The target is CutA, a divalent-cation tolerance protein from Motilimonas.

Target sequence: MQQTFIMVLCSVPDNTEADKIATEILNAKLAACVTMQPNVYSMYHWQGEIHQDREVLMMIKTCSTLFEPLAEAIKAIHSYDTPEIIALPISQGEPRYLNWIDQVTQ

Starting nanobody binder, numbered sequentially along the chain: DVQLVESGGGLVQPGGSLRLSCAASGDISSLHSMGWYRQAPGKQRELVATIYKNGLIYYADSVKGRFTISRDNAKNTVYLQMNSLRPEDTAVYYCNARQRTAIRSSIQYWGQGTLVTVSS

A model of the two together, with the target as the first chain:
Amino acid sequence: MQQTFIMVLCSVPDNTEADKIATEILNAKLAACVTMQPNVYSMYHWQGEIHQDREVLMMIKTCSTLFEPLAEAIKAIHSYDTPEIIALPISQGEPRYLNWIDQVTQ
Amino acid sequence: DVQLVESGGGLVQPGGSLRLSCAASGDISSLHSMGWYRQAPGKQRELVATIYKNGLIYYADSVKGRFTISRDNAKNTVYLQMNSLRPEDTAVYYCNARQRTAIRSSIQYWGQGTLVTVSS
């Protein structure tokens, strides 16, 4: 059976928290790669109003089987009460790249 | 509400040591993390170390191996043991605490700051 892969999206308030989370999940081999987009402008519903903030978007590549331990590690650091941690399936990828994801998350 | 009181700053020679303390009071049972930031003249405030409620610890690369953060839960106090101090560690050190509040929000609390000067 072939391993399946995901990209996990996670929004954080600033680069410092992004660095803390990335360091922890990479060291624990819960992720192969973390790409961060700073200065993301987020708009969202809260208490009957639309709020807006600047955040950092984390794009985390890993194996599907690691989602739960990955999410737990993120939640331990994340400063939001209900953080955005969502997975998108990687339907296709360059085979050597996908194999690398599997190898470094052992 | 949470109040943070720092102590332990001062003047020290290169290679020396200092221990900073941060005592927390008020509604402290809901804190997610406590830690230390520093700000040198003309520079942005930067993270030094964080200790989380579950015991996880993070250090900035610049202090790893030299600084140790610890917590005494009975005293609600966080310590920063600073060893092998260098002139570039000179800064005002701020205690910080974070409390989770919402989907995309947290409250930060800051102490008043304590000056650490590393100079011959």

All structures and binding outcomes here are predictions from computation, not measurements.

## Variant 1

Which way does predicted affinity move with leucine in place of Thr101 and phenylalanine in place of Ile103, in the binder's CDR3? Upward, making this the current lead.

Ile103 rested against the target's Trp46. Phe103 also reaches target Tyr44 and Thr82, and its backbone hydrogen-bonds to Asp81 and Thr82, replacing a backbone bond from binder Ala102. Leu101 only grazes Asp81. A ring plausibly suits this aromatic patch, though the changes come as a pair.

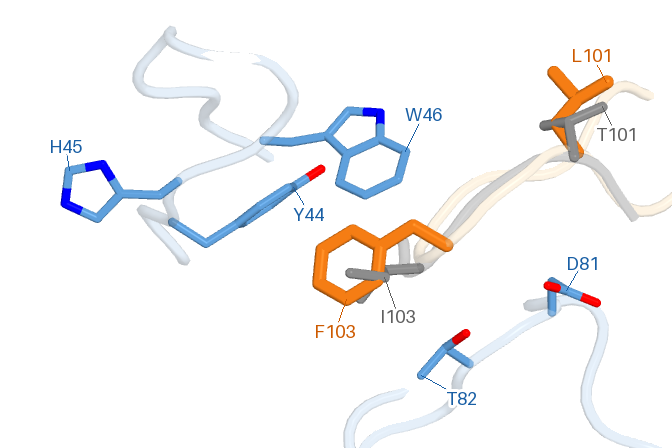
Phe103 and Leu101 near target Tyr44, Trp46, Asp81 and Thr82, with old side chains gray, new ones orange and target residues blue. Throughout, dashed lines are the polar contacts of just the one model drawn; the description keeps to bonds found in a majority of the models.

## Variant 2

What does leucine in place of both Arg100 and Arg104 do to predicted binding? It weakens it greatly, and no reliable pose emerges.

In the current lead, Arg100 hydrogen-bonds to the backbone of target Lys75 and His78, while Arg104 forms salt bridges with target Glu55 and Glu84. Leucine's side chain can do neither, a likely reason for the loss.

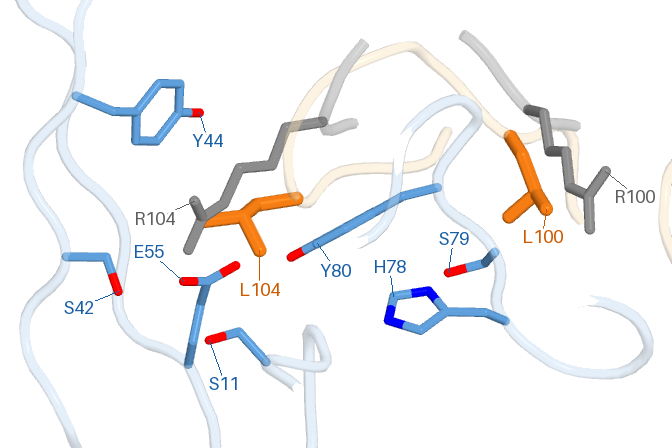
Leu100 and Leu104, overlaid on the earlier pose, near target Tyr44, Glu55, His78 and Tyr80.

## Variant 3

What is the verdict on threonine in place of Arg98, serine in place of Arg100, phenylalanine in place of Leu101 and valine in place of Ser105? Unfavorable, with weaker predicted binding.

Thr98 gives up the salt bridge to target Asp14. Ser100 bonds to the backbone of target Ser79 but no longer to Lys75 and His78, probably being too short. Phe101 and Val105 touch little or nothing.

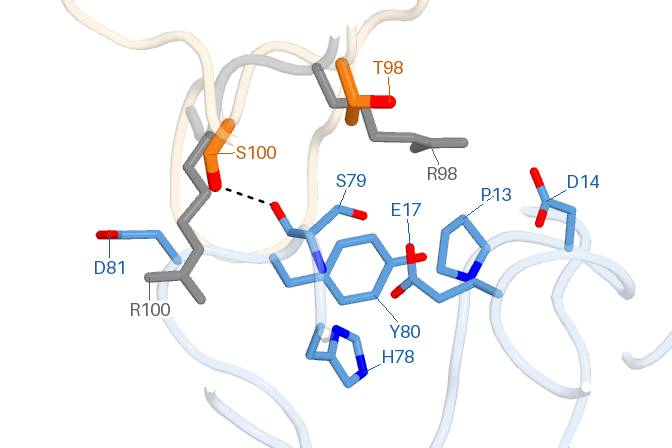
Ser100 and Thr98 near target Asp14, His78 and Ser79.

## Variant 4

Where does predicted affinity go with tyrosine in place of Ser33, in CDR1? Up, and this becomes the current lead.

Ser33 had no lasting contact. Tyr33 brushes target Lys20 and Ser79, and binder Thr50 now packs against Lys20, although binder Arg98 and Ser106 lose hydrogen bonds to Ser79. The ring may fill spare room, but the contacts do not clearly explain the gain.

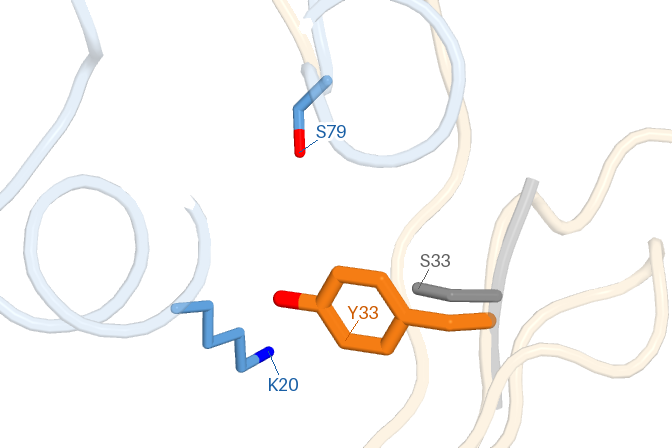
Tyr33 near target Lys20 and Ser79.

## Variant 5

What do phenylalanine in place of Tyr58, asparagine in place of Arg98, glycine in place of Phe103 and aspartate in place of Gln108 do to modeled binding? They weaken it.

Gly103 keeps its backbone bonds but loses the packing against target Tyr44, Trp46 and Thr82. Asn98 drops salt bridges to target Asp14 and Glu17, Phe58 trades target Thr23 for Ile77, and Asp108 makes no stable contact. No single change can be blamed.

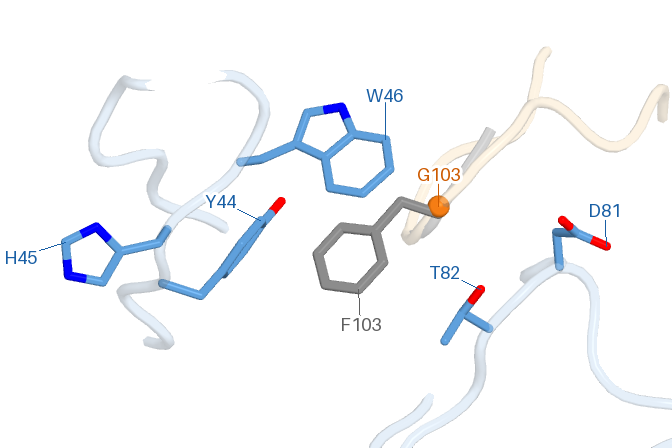
Gly103 near target Tyr44, Trp46, Asp81 and Thr82.

## Variant 6

What is the verdict on valine in place of Tyr33, tyrosine in place of Arg98, glycine in place of Arg100 and threonine in place of Ser106? Strongly unfavorable: predicted binding is far weaker, and the pose is uncertain.

Glycine cannot reproduce Arg100's side-chain bonds to the target backbone, a loss shared with variants 2 and 3. The Tyr33 ring and Arg98's charge also go, so several causes are possible.

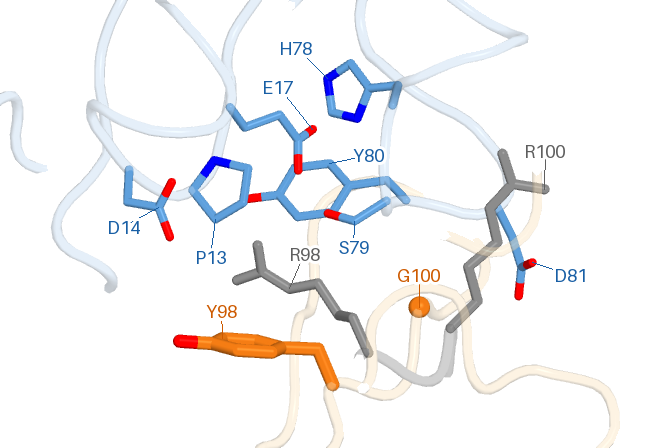
Gly100 and Tyr98 near target Asp14, Glu17, His78 and Ser79.

## Variant 7

Which way does predicted affinity move with asparagine in place of Lys53, in CDR2, and arginine in place of Ser106? Sharply downward, with no dependable pose.

Lys53 had no persistent contact and Ser106 only skimmed target Ser79, so lost contacts explain little. The much larger arginine may be hard to accommodate in this version of the loop.

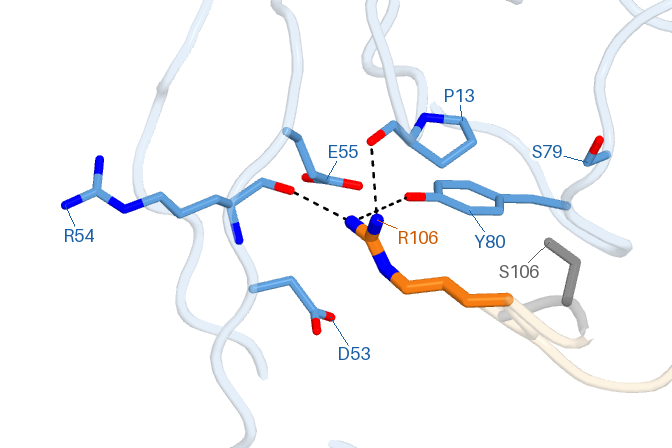
Arg106 near target Pro13, Glu55, Ser79 and Tyr80.

## Variant 8

What do serine in place of Tyr52 and lysine in place of Ser105 do to predicted binding? They weaken it greatly.

Lys105 gains a salt bridge to target Asp53, a hydrogen bond to Tyr44 and packing against His51. But Ser52 loses the tyrosine's hydrogen bond to target Lys20 and its contact with Ile77, and binder Arg100 lets go of Lys75. The losses apparently outweigh the gains.

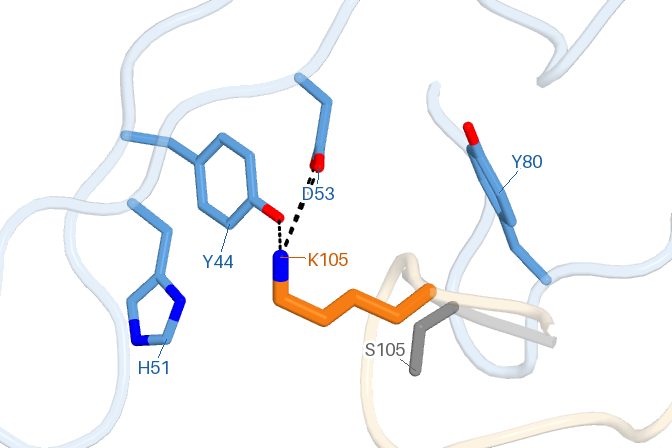
Lys105 near target Tyr44, His51, Asp53 and Tyr80.

## Variant 9

What is the verdict on arginine in place of Ser106 by itself? Very unfavorable, with much weaker predicted binding.

Arg106 reaches target Pro13, but binder Phe103 loses its backbone bond to target Thr82. In this setting, the long side chain may pull CDR3 out of position.

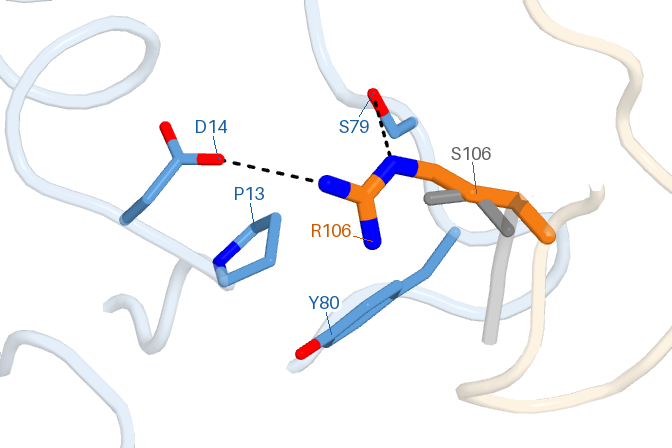
Arg106 near target Pro13, Asp14, Ser79 and Tyr80.

## Variant 10

Where does predicted affinity go with tyrosine in place of Leu56, asparagine in place of Tyr58, threonine in place of Phe103 and leucine in place of Ser106? Far down, and the binder cannot be placed with confidence.

Leu56 and Tyr58 lay against the target's helical residues Ile77, Lys20 and Thr23, while Phe103 covered Tyr44 and Trp46. Disturbing both regions probably removes too much packing.

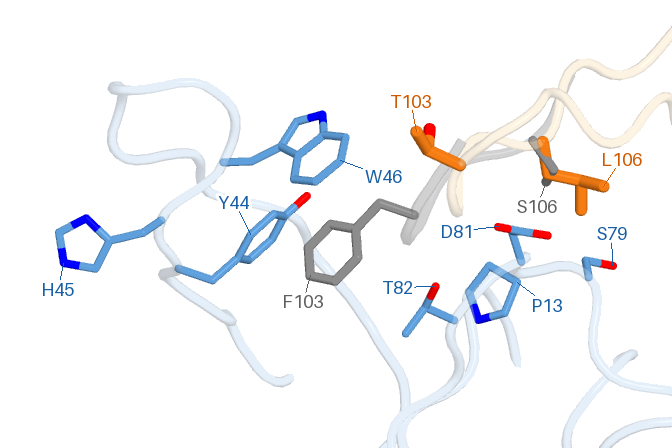
Thr103 and Leu106, overlaid on the earlier pose, near target Tyr44, Trp46, Ser79 and Thr82.

## Variant 11

What do lysine in place of Leu101 and tyrosine in place of Phe103 do to modeled binding? They weaken it severely.

Tyr103 keeps phenylalanine's contacts, and Lys101 grazes target Asp81 just as leucine did, so the contacts leave this unexplained. The added hydroxyl or charge may be costly to shield from water.

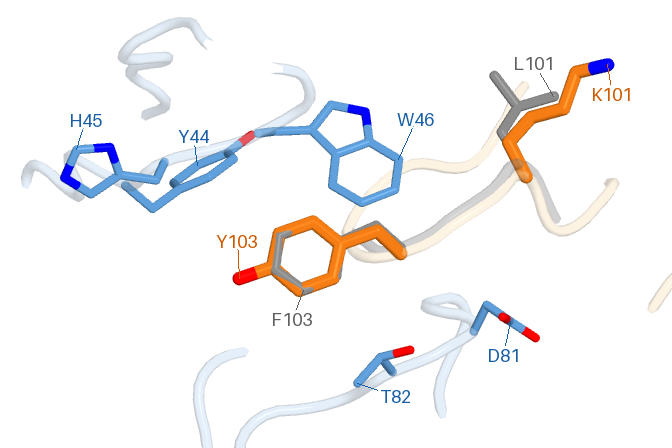
Tyr103 and Lys101 near target Tyr44, Trp46, Asp81 and Thr82.

## Variant 12

What is the verdict on aspartate in place of Tyr33, phenylalanine in place of Tyr52, asparagine in place of Arg98 and glycine in place of Phe103? Unfavorable, with far weaker predicted binding.

Asp33 and Asn98 fall out of contact. Phe52 still meets target Ile77 but lacks the hydroxyl to bond with Lys20. Gly103 loses the aromatic packing and the backbone bond to target Thr82. These losses likely add up.

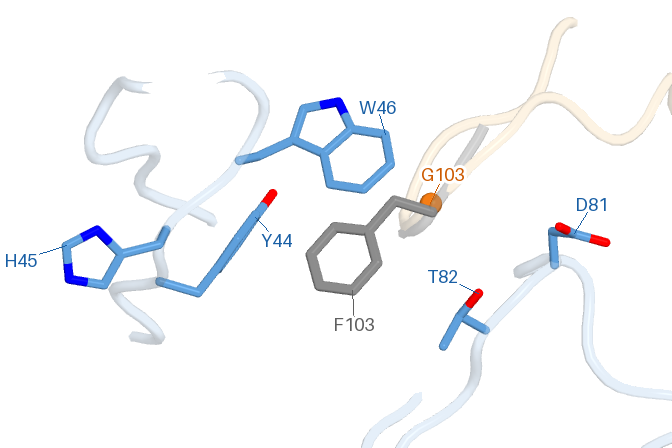
Gly103 near target Tyr44, Trp46, Asp81 and Thr82.

## Variant 13

Which way does predicted affinity move with phenylalanine in place of Leu101, methionine in place of Phe103, and asparagine in place of both Arg104 and Ser105? Steeply downward, leaving no trustworthy pose.

Short, neutral asparagine cannot replace Arg104's salt bridges to target Glu55 and Glu84. That echoes variant 2, though Phe103's ring is also gone.

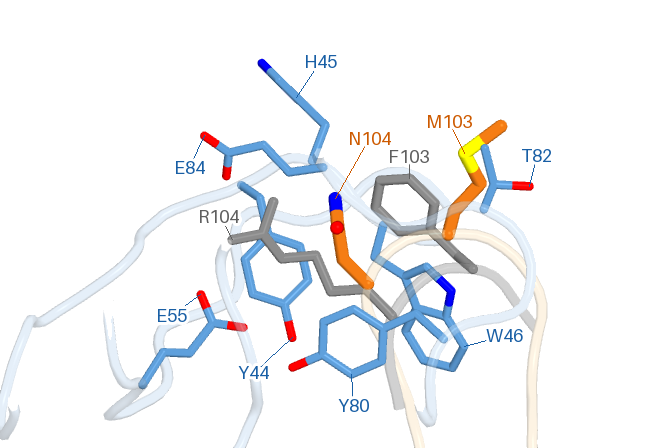
Asn104 and Met103 near target Tyr44, Trp46, Glu55 and Glu84.

## Variant 14

What do leucine in place of Arg98, glutamate in place of Ala102, arginine in place of Ser106 and asparagine in place of Gln108 do to predicted binding? They strengthen it, giving a new current lead.

Arg106 now lies against target Pro13, Ser79 and Tyr80 and hydrogen-bonds to Ser79. Glu102 packs against target Trp46, and binder Arg104 switches from target Glu84 to Asp53. Leu98 gives up salt bridges but still meets Ser79, while Asn108 stays clear. Since Arg106 alone fared badly, removing Arg98 may relieve crowding or repulsion, though no variant isolates this.

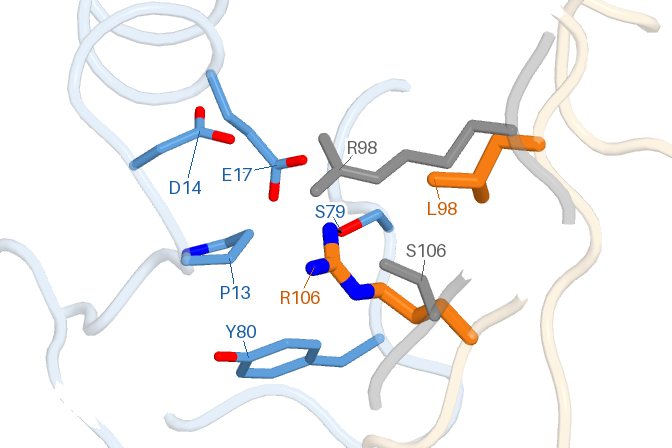
Leu98 and Arg106 near target Pro13, Asp14, Ser79 and Tyr80.

## Variant 15

What is the verdict on glycine in place of Phe103 alone? Unfavorable: predicted binding weakens.

Packing against target Tyr44, Trp46 and Thr82 disappears, as do the backbone bond to Thr82 and binder Arg104's bridge to Asp53. This single change suggests that the ring both covers the patch and steadies the loop.

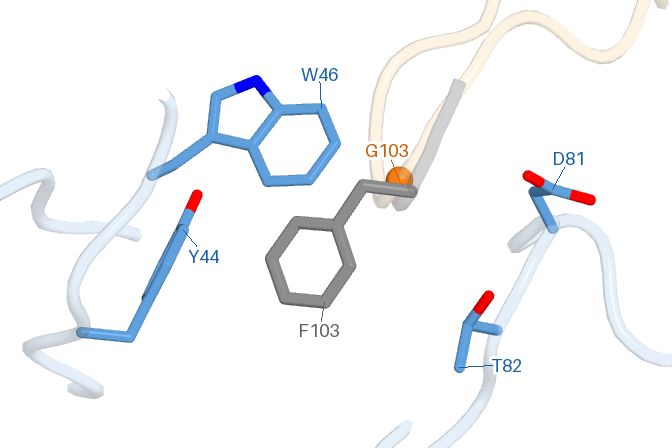
Gly103 near target Tyr44, Trp46, Asp81 and Thr82.

## Variant 16

Where does predicted affinity go with phenylalanine in place of Tyr58, asparagine in place of Leu98, glycine in place of Leu101 and serine in place of Arg106? It stays about level, and the current lead stands.

Ser106 retains only packing against target Ser79, which Asn98 merely brushes. Gly101 gains a backbone bond to target Asp81, and Phe58 exchanges target Thr23 for Ile77. Gains and losses may cancel.

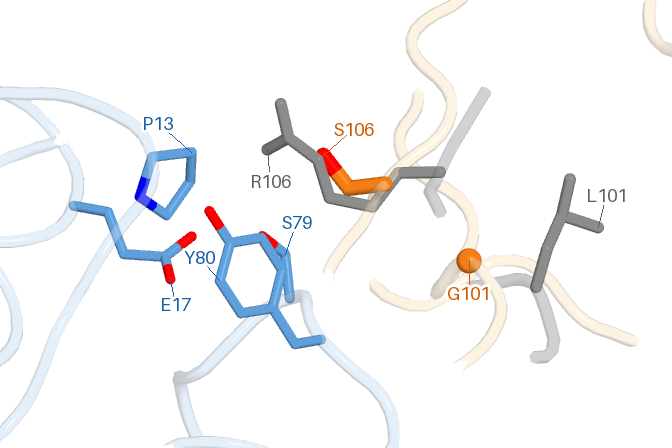
Ser106 and Gly101 near target Pro13, Ser79 and Tyr80.

## What the target wants

Variant 14 is the best design, predicted to bind far better than the start. It carries Tyr33, Leu98, Leu101, Glu102, Phe103, Arg106 and Asn108.

Final sequence: DVQLVESGGGLVQPGGSLRLSCAASGDISSLHYMGWYRQAPGKQRELVATIYKNGLIYYADSVKGRFTISRDNAKNTVYLQMNSLRPEDTAVYYCNALQRLEFRSRINYWGQGTLVTVSS

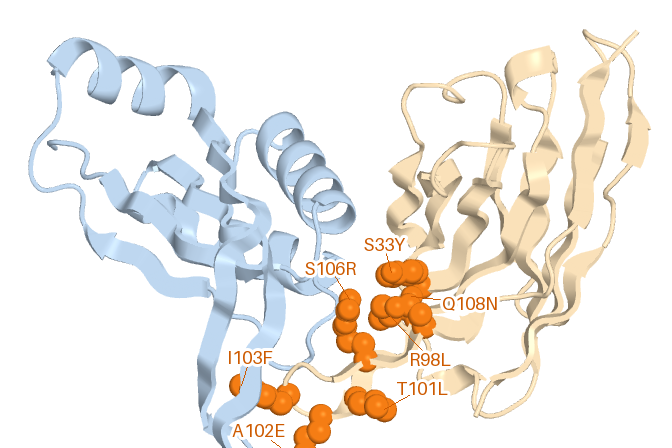
The final complex, with the target pale blue, the binder pale orange and changed side chains as orange spheres.

The predictions favor phenylalanine at binder position 103, covering target Tyr44 and Trp46 while its backbone pairs with Asp81 and Thr82. They favor arginine at 100 for the target backbone at Lys75 and His78, and at 104 for the acidic Asp53 and Glu55. Near target Lys20 and Ile77, they favor tyrosine at binder positions 33 and 52, with His32 and Thr50 supplying further hydrogen bonds and an aromatic ring at 58.

They argue against stripping the ring from 103 and against replacing Arg100, Arg104 or Tyr52, although those last three were only changed alongside other residues. Positions 98 and 106 appear to depend on their surroundings. Above all, avoid adding positive charge to CDR3 just because acidic target residues lie nearby: predicted binding fell whenever it was added without an offsetting change.